Substitutions in a minibinder against a Micrococcales Aha1 domain protein

The target was the Activator of Hsp90 ATPase homologue 1/2-like C-terminal domain-containing protein from Micrococcales.

Target sequence: MTDLGYDIERTFDAPRDLVWKMWTDPQHFSYWWGGTAVDVPLESITFDVRPGGVWNAQMVGEGWSINWVGEFWEVDEPEKLVIAFTDDASNPARDTFTVVLTEHGDGTHMLLQQRGGNLTAEQYEQAREGTASFMDAMAERLAEVQTS

Starting binder: SSEGMRRYLQELLEKLQAQLARATDPAARERLESAIRLAEWMIRRIDAGGEAARGLAGLFLQYIISVVEANE

Backbone model:
């Protein structure tokens, strides 16, 4: 079994259904995916949130773009989401994100796992740090939505 | 485009190298060196006619950006 990857665990001060929307609602996803330096245009996002549905988005910068393509493999709202993905559609290799949300007091504990074995161990550690940096933007969006 | 991505990566690499030249904290130096190796690897892949990274360039780019921002 190829199990190279990483885990991120994070607690958010938000209910599970709102954290679920951070991953499944394009208006929220476009805010946090890509952090502060990269734009994810809302119109580039196509989420058909069901098993086998498409998961597509773009990251856009000056003179370049990254085209994320994938599909939802599991959709067990509001508890578990599995997305198979790549940013190189010409290559059949995919990694997966697995998102597991559990109640934590009035908030949510998120376990995020990336798996696939398509990277070296050092590269998975680098990917973990990059992905963890997105989680600050997600926390910002969660706070903004709850105060407005 | 690959050309646009290469240009952006080169800009990030130059920032990382300047940050490394003045960094004294061993943990900061290790992260800067790690980000430099990754950026150089991605540039070499573009120069060899491939994509910047095989199927996960966006996650690597975000890692590099986060290291640059942490050392500004």
């Amino acid at each position: 079994m190829t199990d190279l990857g990483y885990d991120i665990e994070r607690t958010f001060d938000a209910p599970r259904d709102l954290v679920w929307k951070m991953w499944t609602d394009p208006q929220h996803f476009s805010y946090w995916w890509g952090g502060t330096a990269v734009d994810v245009p809302l119109e580039s996002i196509t989420f058909d949130v069901r098993p086998g549905g498409v998961w597509n988005a773009q990251m856009v910068g000056e003179g370049w773009s990254i085209n994320w393509v994938g599909e939802f493999w599991e959709v067990d709202e509001p508890e578990k989401l599995v997305i198979a993905f790549t940013d190189d559609a010409s290559n059949p290799a995919r990694d997966t994100f697995t998102v597991v949300l559990t109640e934590h007091g009035d908030g949510t504990h998120m376990l995020l796992q990336q798996r696939g074995g398509n990277l070296t161990a050092e590269q998975y550690e680098q990917a973990r740090e990059g992905t963890a940096s997105f989680m600050d933007a997600m926390a910002e969006r969660l706070a903004e939505v709850q105060t407005s | 485009s690959s050309e646009g991505m290469r240009r952006y990566l080169q800009e990030l690499l130059e920032k990382l190298q300047a940050q490394l030249a003045r960094a004294t904290d061993p943990a900061a130096r290790e992260r800067l060196e790690s980000a430099i190796r990754l950026a150089e690897w991605m540039i070499r892949r573009i120069d060899a006619g491939g994509e910047a990274a095989r199927g996960l360039a966006g996650l690597f780019l975000q890692y590099i950006i986060s290291v640059v921002e942490a050392n500004e």

All structures and binding changes described here were predicted by computer, with nothing measured in the lab.

Design 1. Predicted binding verdict for Y63F in the binder: improved. Tyr63, in the third helix, lay against the target's Gln126 and Glu129, and phenylalanine kept both contacts. The hydroxyl had shown no hydrogen bond to the target, so removing it may have spared the cost of partly burying a polar group, though the contacts alone did not explain the gain. Y63F became part of the working design.

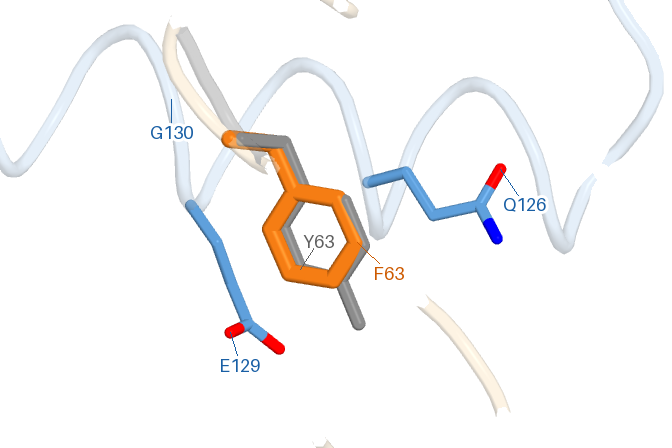
Y63F beside target Gln126, Glu129 and Gly130, with the old side chain gray, the new one orange and target residues blue. Only one of the repeated predictions is pictured each time, with dashes for its possible hydrogen bonds; the text goes by what most predictions agree on, which may be fewer bonds.

Design 2. In our computational screen, L59G was predicted to strengthen binding. Leu59, early in the third helix, had pressed against target Trp68, Ala127 and Phe134, whereas glycine only grazed the target helix around Ala127, Gly130 and Thr131. Binder Gln62 traded a hydrogen bond to target Ser133 for one to the Thr36 backbone, and binder Leu56 left target Phe85 and Leu119. Leucine had probably been too bulky to let the two helices settle together. L59G was carried forward.

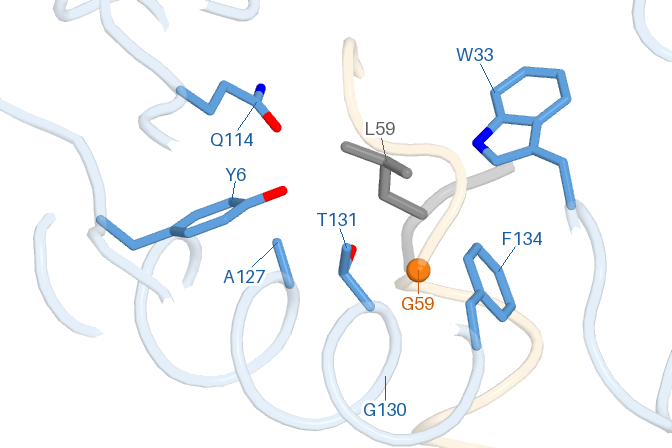
L59G among target residues including Trp33, Ala127, Gly130, Thr131 and Phe134.

Design 3. The G55R/G58P variant was a keeper, predicted to bind the target better. Both positions lay in the loop before the binder's third helix. Gly58 had made only glancing contacts, while proline nestled against the target's Trp33, Trp68, Phe85 and Phe97. Gly55 had skimmed target Asp87, and arginine reached further, toward Asn118 and Leu119, but still touched lightly. Proline suits an aromatic pocket, and replacing glycines can stiffen a loop. Both substitutions were retained, and since neither was tested alone, the credit could not be divided.

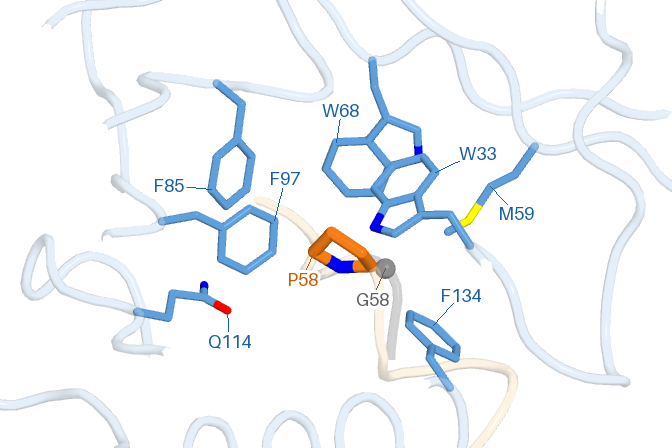
G58P with surrounding target residues, including Trp33, Trp68, Phe85 and Phe97.

Design 4. For W41S/R54N, the predicted verdict on binding was steady. Trp41, in the binder's second helix, had rested on target Gln123, and serine hydrogen-bonded to that residue instead. In the loop, Arg54 had lain along target Asn118 and Leu119, while the shorter asparagine just reached Asn118 and Gln123. Either the new bond offset the lost packing or neither large side chain contributed much. The pair was not kept.

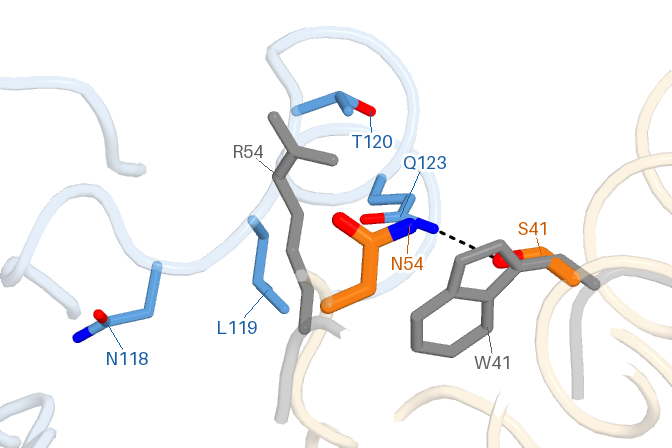
W41S and R54N near target Asn118, Leu119, Thr120 and Gln123.

Design 5. The screen predicted no real change in binding from E69K. Glu69, near the end of the third helix, had no consistent target contact, and lysine merely brushed target Thr36. Reversing the charge probably mattered little so far out on the edge. Binder Ser1 also lost a hydrogen bond to the backbone of target Gly63. The working design kept Glu69.

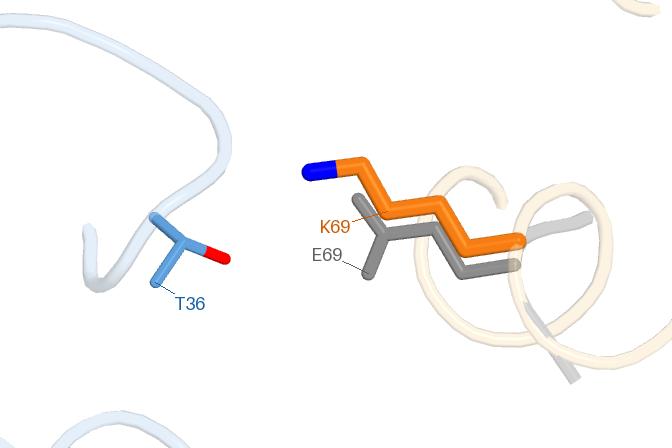
E69K next to target Thr36.

Design 6. The R55K variant brought no predicted gain or loss. Arg55 had loosely touched the target loops carrying Asp87, Asn91 and Asn118, and lysine settled against Asn118. With the positive charge and long, flexible chain preserved, the result suggested that arginine's guanidinium group had no special role. Lysine was not adopted.

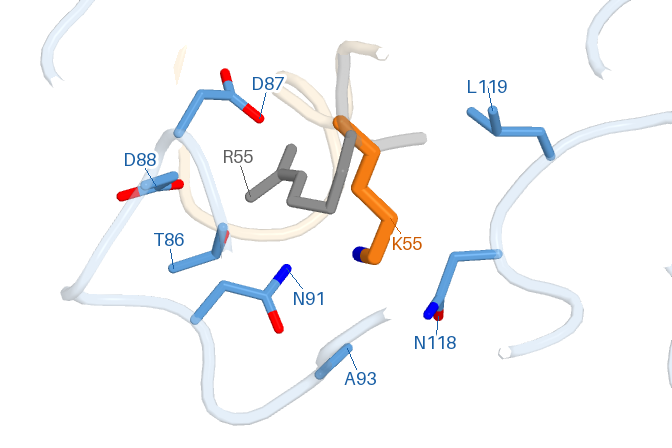
R55K with target residues including Asp87, Asn91, Asn118 and Leu119.

Design 7. Predicted binding with R37Y/E51Q: steady. Tyrosine removed the salt bridge between Arg37, in the binder's second helix, and target Glu122, and made no lasting contact of its own. Loop position 51 stayed clear of the target as either glutamate or glutamine. Meanwhile, binder Arg55 picked up packing on target Arg94 and a salt bridge to Asp95, which may have compensated. Neither substitution was carried forward.

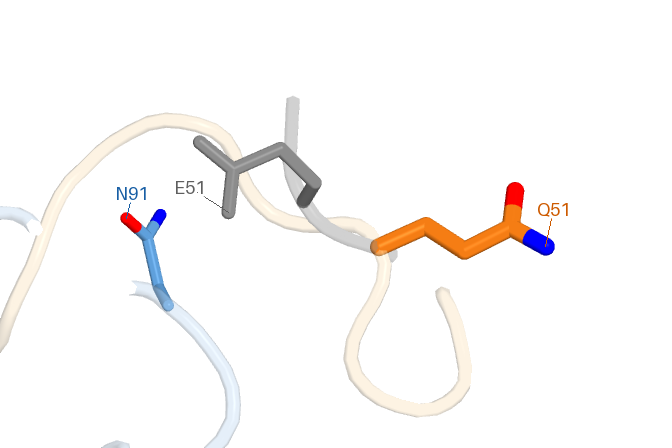
E51Q near target Asn91.

Design 8. In the calculations, R55S left binding about where it was. In place of arginine's light contacts, serine hydrogen-bonded to target Asp87 through both backbone and side chain. The binder's loop shifted, however: Arg54 met target Asp88, Leu56 gained Thr86 but lost Ile66, and Glu51 came close to the like-charged Asp88. Binder Ser1 also let go of target Gly63. These gains and losses may have cancelled, and Arg55 stayed.

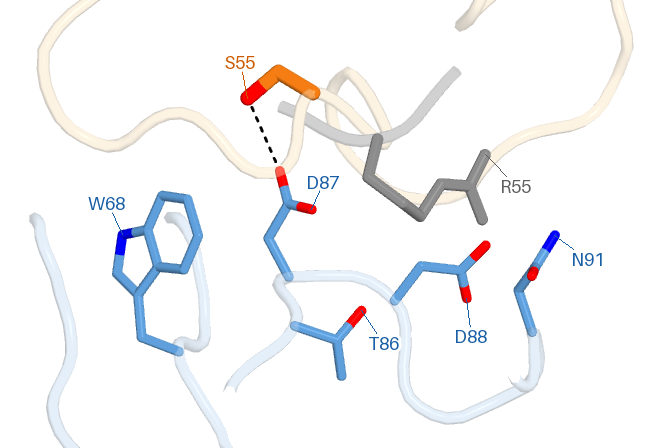
R55S beside target Trp68, Thr86, Asp87, Asp88 and Asn91.

Design 9. The L61F variant came out even in predicted binding. Leu61, in the third helix, sat against Trp64 on a target strand, and phenylalanine kept that contact while adding Ile66. Binder Ser1 lost a hydrogen bond to target Gly63. This nonpolar patch seemed to accept the larger ring without rewarding it, so the working design was unchanged.

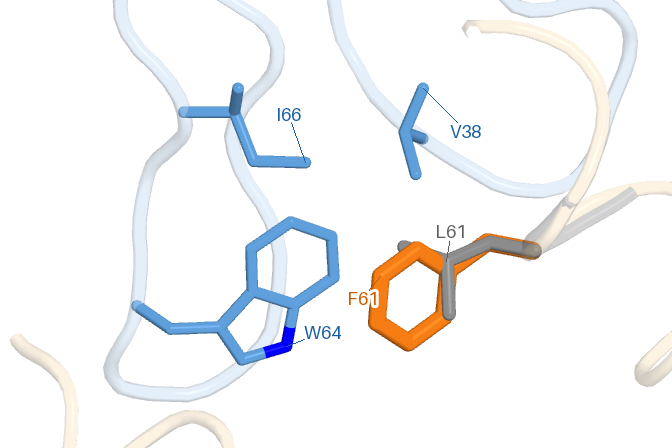
L61F against target Val38, Trp64 and Ile66.

Design 10. The modelled verdict on G59A was that binding held steady. Alanine's methyl group turned glycine's faint contacts into proper packing with target Gly130, Thr131 and Phe134, while a bond from binder Ser1 to target Gly63 dropped out. Together with design 2, this suggested room for a methyl group but a poor fit for leucine. Gly59 remained.

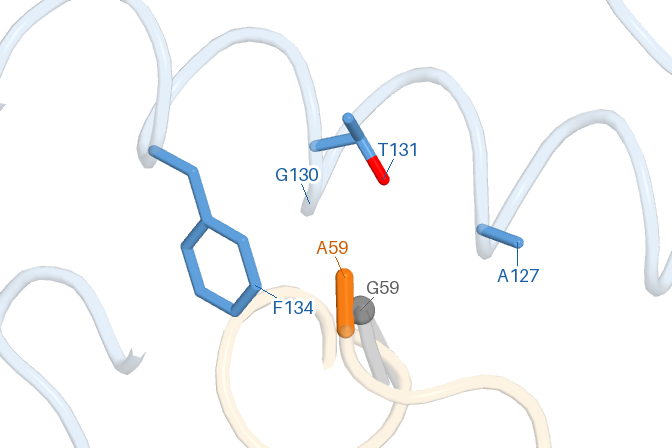
G59A facing target Ala127, Gly130, Thr131 and Phe134.

Design 11. Our screen predicted unchanged binding for R55Q. Like lysine, glutamine replaced arginine's scattered touches with packing on target Asn118, and binder Ser1 again lost a bond to target Gly63. Arginine, lysine, serine and glutamine had all performed similarly, so this loop position apparently needed neither length nor positive charge. R55Q was set aside.

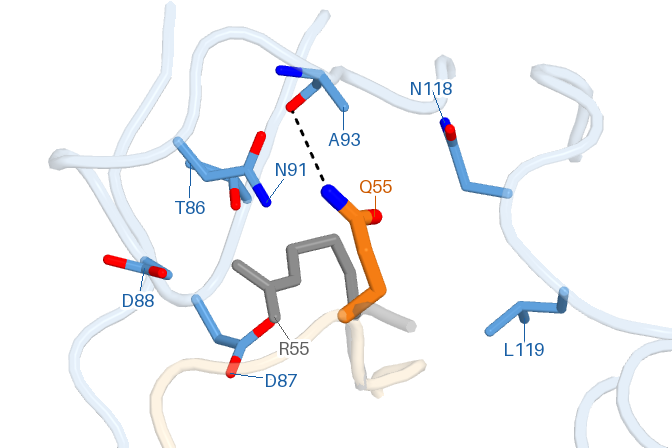
R55Q with target residues including Asp87, Asn91, Asn118 and Leu119.

Design 12. The F60S variant was predicted to bind no better and no worse. Phe60, in the third helix, had covered target Leu119, Gln123 and Ala127, and serine kept only a slight touch on Ala127. Binder Trp41 gained contact with target Leu119, and binder Pro58 with Phe134, which perhaps made up for the missing ring. Hydrogen bonds from binder Ser1 to target Gly63 and from binder Gln62 to the Thr36 backbone were lost. Phe60 was retained.

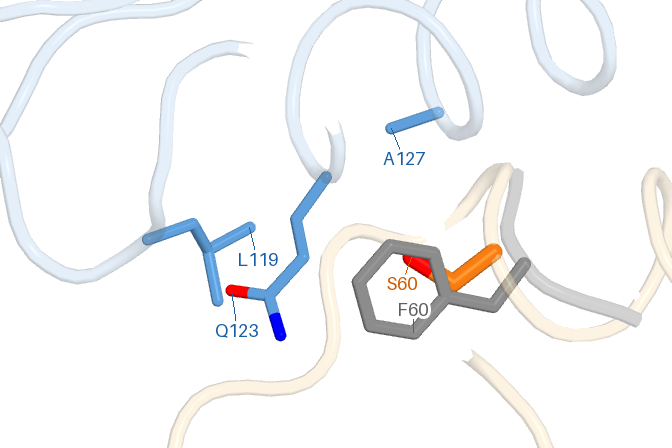
F60S beside target Leu119, Gln123 and Ala127.

Design 13. Predicted verdict for E51A/F60S: steady binding. Alanine at loop position 51 just grazed target Asn91, where glutamate had made no regular contact. Ser60 behaved as before, giving up the ring's packing while binder Trp41 and Pro58 gained the same new contacts. Binder Gln62 moved a hydrogen bond from the backbone of target Thr36 to that of Gly34, and binder Ser1 released target Gly63. Removing the acid added nothing evident to F60S, and the pair was dropped.

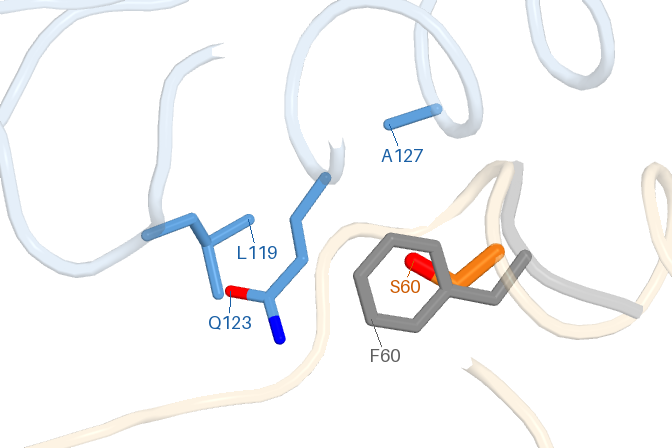
F60S, in the E51A/F60S design, with target Leu119, Gln123 and Ala127.

Design 14. Computationally, E51I/Q62M left binding essentially unchanged. Ile51 was no more engaged with the target than glutamate had been. Gln62, in the third helix, had hydrogen-bonded to the target loop at Thr36 and Ala37 while lying against Gly130, Ser133 and Phe134. Methionine lost the loop contacts but kept those on the helix. A similarly sized nonpolar chain may have broken even because it cost less to bury. Neither substitution was adopted.

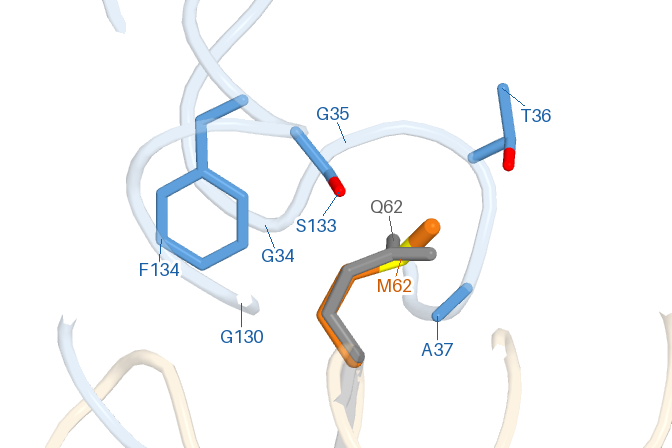
Q62M between the target's Gly34 to Ala37 loop and Gly130, Ser133 and Phe134.

Design 15. The E51Q variant on its own showed no gain and no loss in predicted binding. Neither the acid nor the amide held a contact with the target, which fitted the indifference of this position so far. Binder Gln62 lost a hydrogen bond to target Thr36 at no apparent cost. The working design kept Glu51.

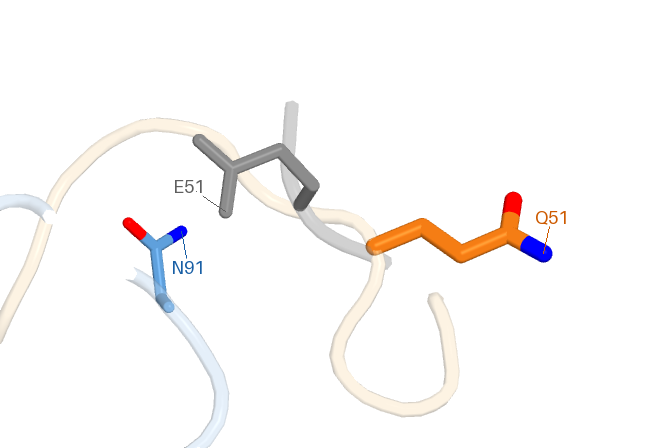
E51Q, as a single substitution, near target Asn91.

Design 16. Predicted binding verdict for F60E: worsened. Glutamate still lay against target Ala127 but lost phenylalanine's contacts with Leu119 and Gln123. New interactions from binder Arg55 to target Asp95 and Asn118, and from binder Pro58 to Thr131, did not rescue it. Bonds from binder Ser1 and Gln62 were lost too, but F60S had lost both those and the ring without penalty. The likelier problem was a negative charge partly buried against a nonpolar surface with no partner. F60E was rejected.

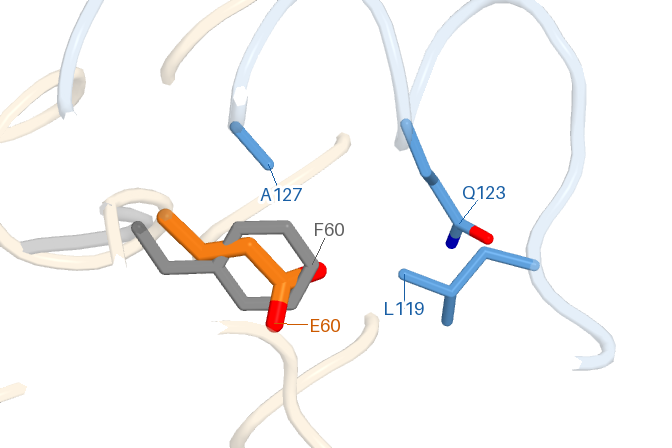
F60E beside target Leu119, Gln123 and Ala127.

Design 17. In the screen, S1L was predicted to make no real difference to binding. Ser1, at the binder's N-terminus, had hydrogen-bonded to the backbone of target Gly63, whereas leucine found no stable contact. Those bonds had vanished in several other neutral designs, so this was probably a mobile end that contributed little. Ser1 stayed.

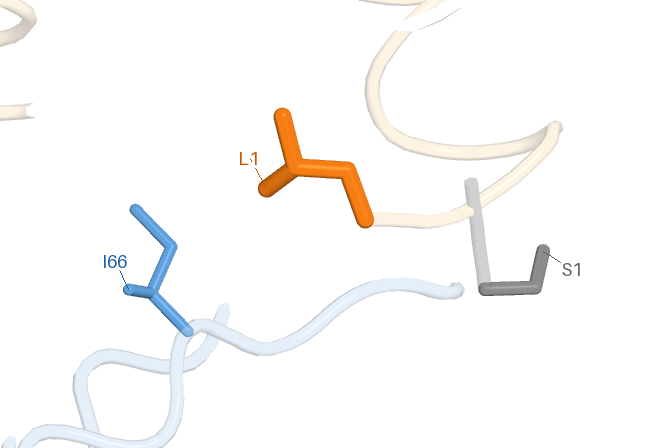
S1L near target Ile66, with the old binder laid onto the new pose.

Design 18. The R37Q/E51Q variant was a draw in predicted binding. Gln37 only brushed target Glu122, where arginine had formed a salt bridge, and position 51 again made no contact. Binder Gln62 shifted a hydrogen bond from the backbone of target Thr36 to that of Gly34, and binder Ser1 lost target Gly63. As in design 7, the salt bridge looked dispensable, perhaps because water competes well for exposed charges. The pair was not kept.

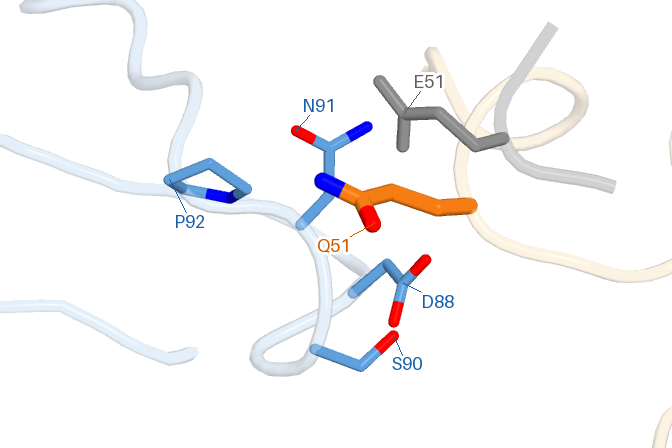
E51Q, in the R37Q/E51Q design, near target Asp88, Ser90, Asn91 and Pro92.

The best design overall was design 3, carrying G55R/G58P/L59G/Y63F. It was predicted to bind far better than the starting binder, and its interface was modelled with confidence.

Final binder: SSEGMRRYLQELLEKLQAQLARATDPAARERLESAIRLAEWMIRRIDAGGEAARRLAPGFLQFIISVVEANE

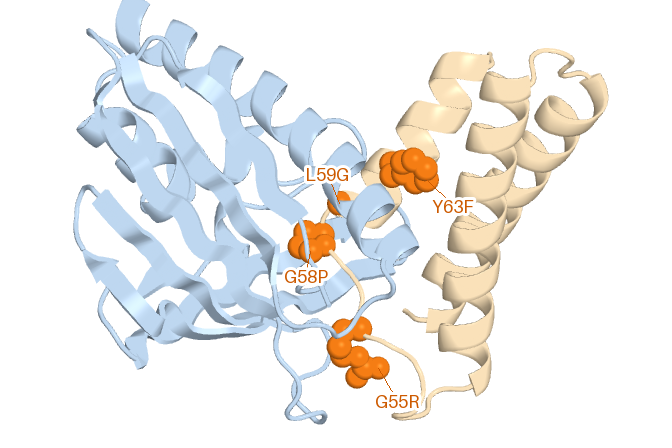
The final complex, with the target pale blue, the binder pale orange and side chains that differ from the start as orange spheres.

Taken together, the predictions favored a close fit by the binder's third helix and the loop leading into it. Position 59 needed to be small, glycine or alanine, to face the target helix around Gly130. Pro58 filled the pocket of target Trp33, Trp68, Phe85 and Phe97, although its benefit was only seen together with G55R. At 63, phenylalanine was preferred to tyrosine against target Gln126 and Glu129. Leucine or phenylalanine served at 61, on target Trp64, and glutamine or methionine at 62, on Ser133 and Phe134.

Binder Leu56 and the Arg45 salt bridge engaged target Asp87, binder Met5 and Tyr8 covered target Trp64, and binder Ser34 and Leu38 met target Gln126, but none of these was varied. Binder positions 1, 37, 41, 51, 54, 55 and 69 tolerated the replacements tried, some only in pairs, and changing those peripheral contacts brought no further predicted gain. The things to avoid, according to the predictions, were a side chain as bulky as leucine at 59 and an acid at 60, where phenylalanine or serine was acceptable beside target Ala127.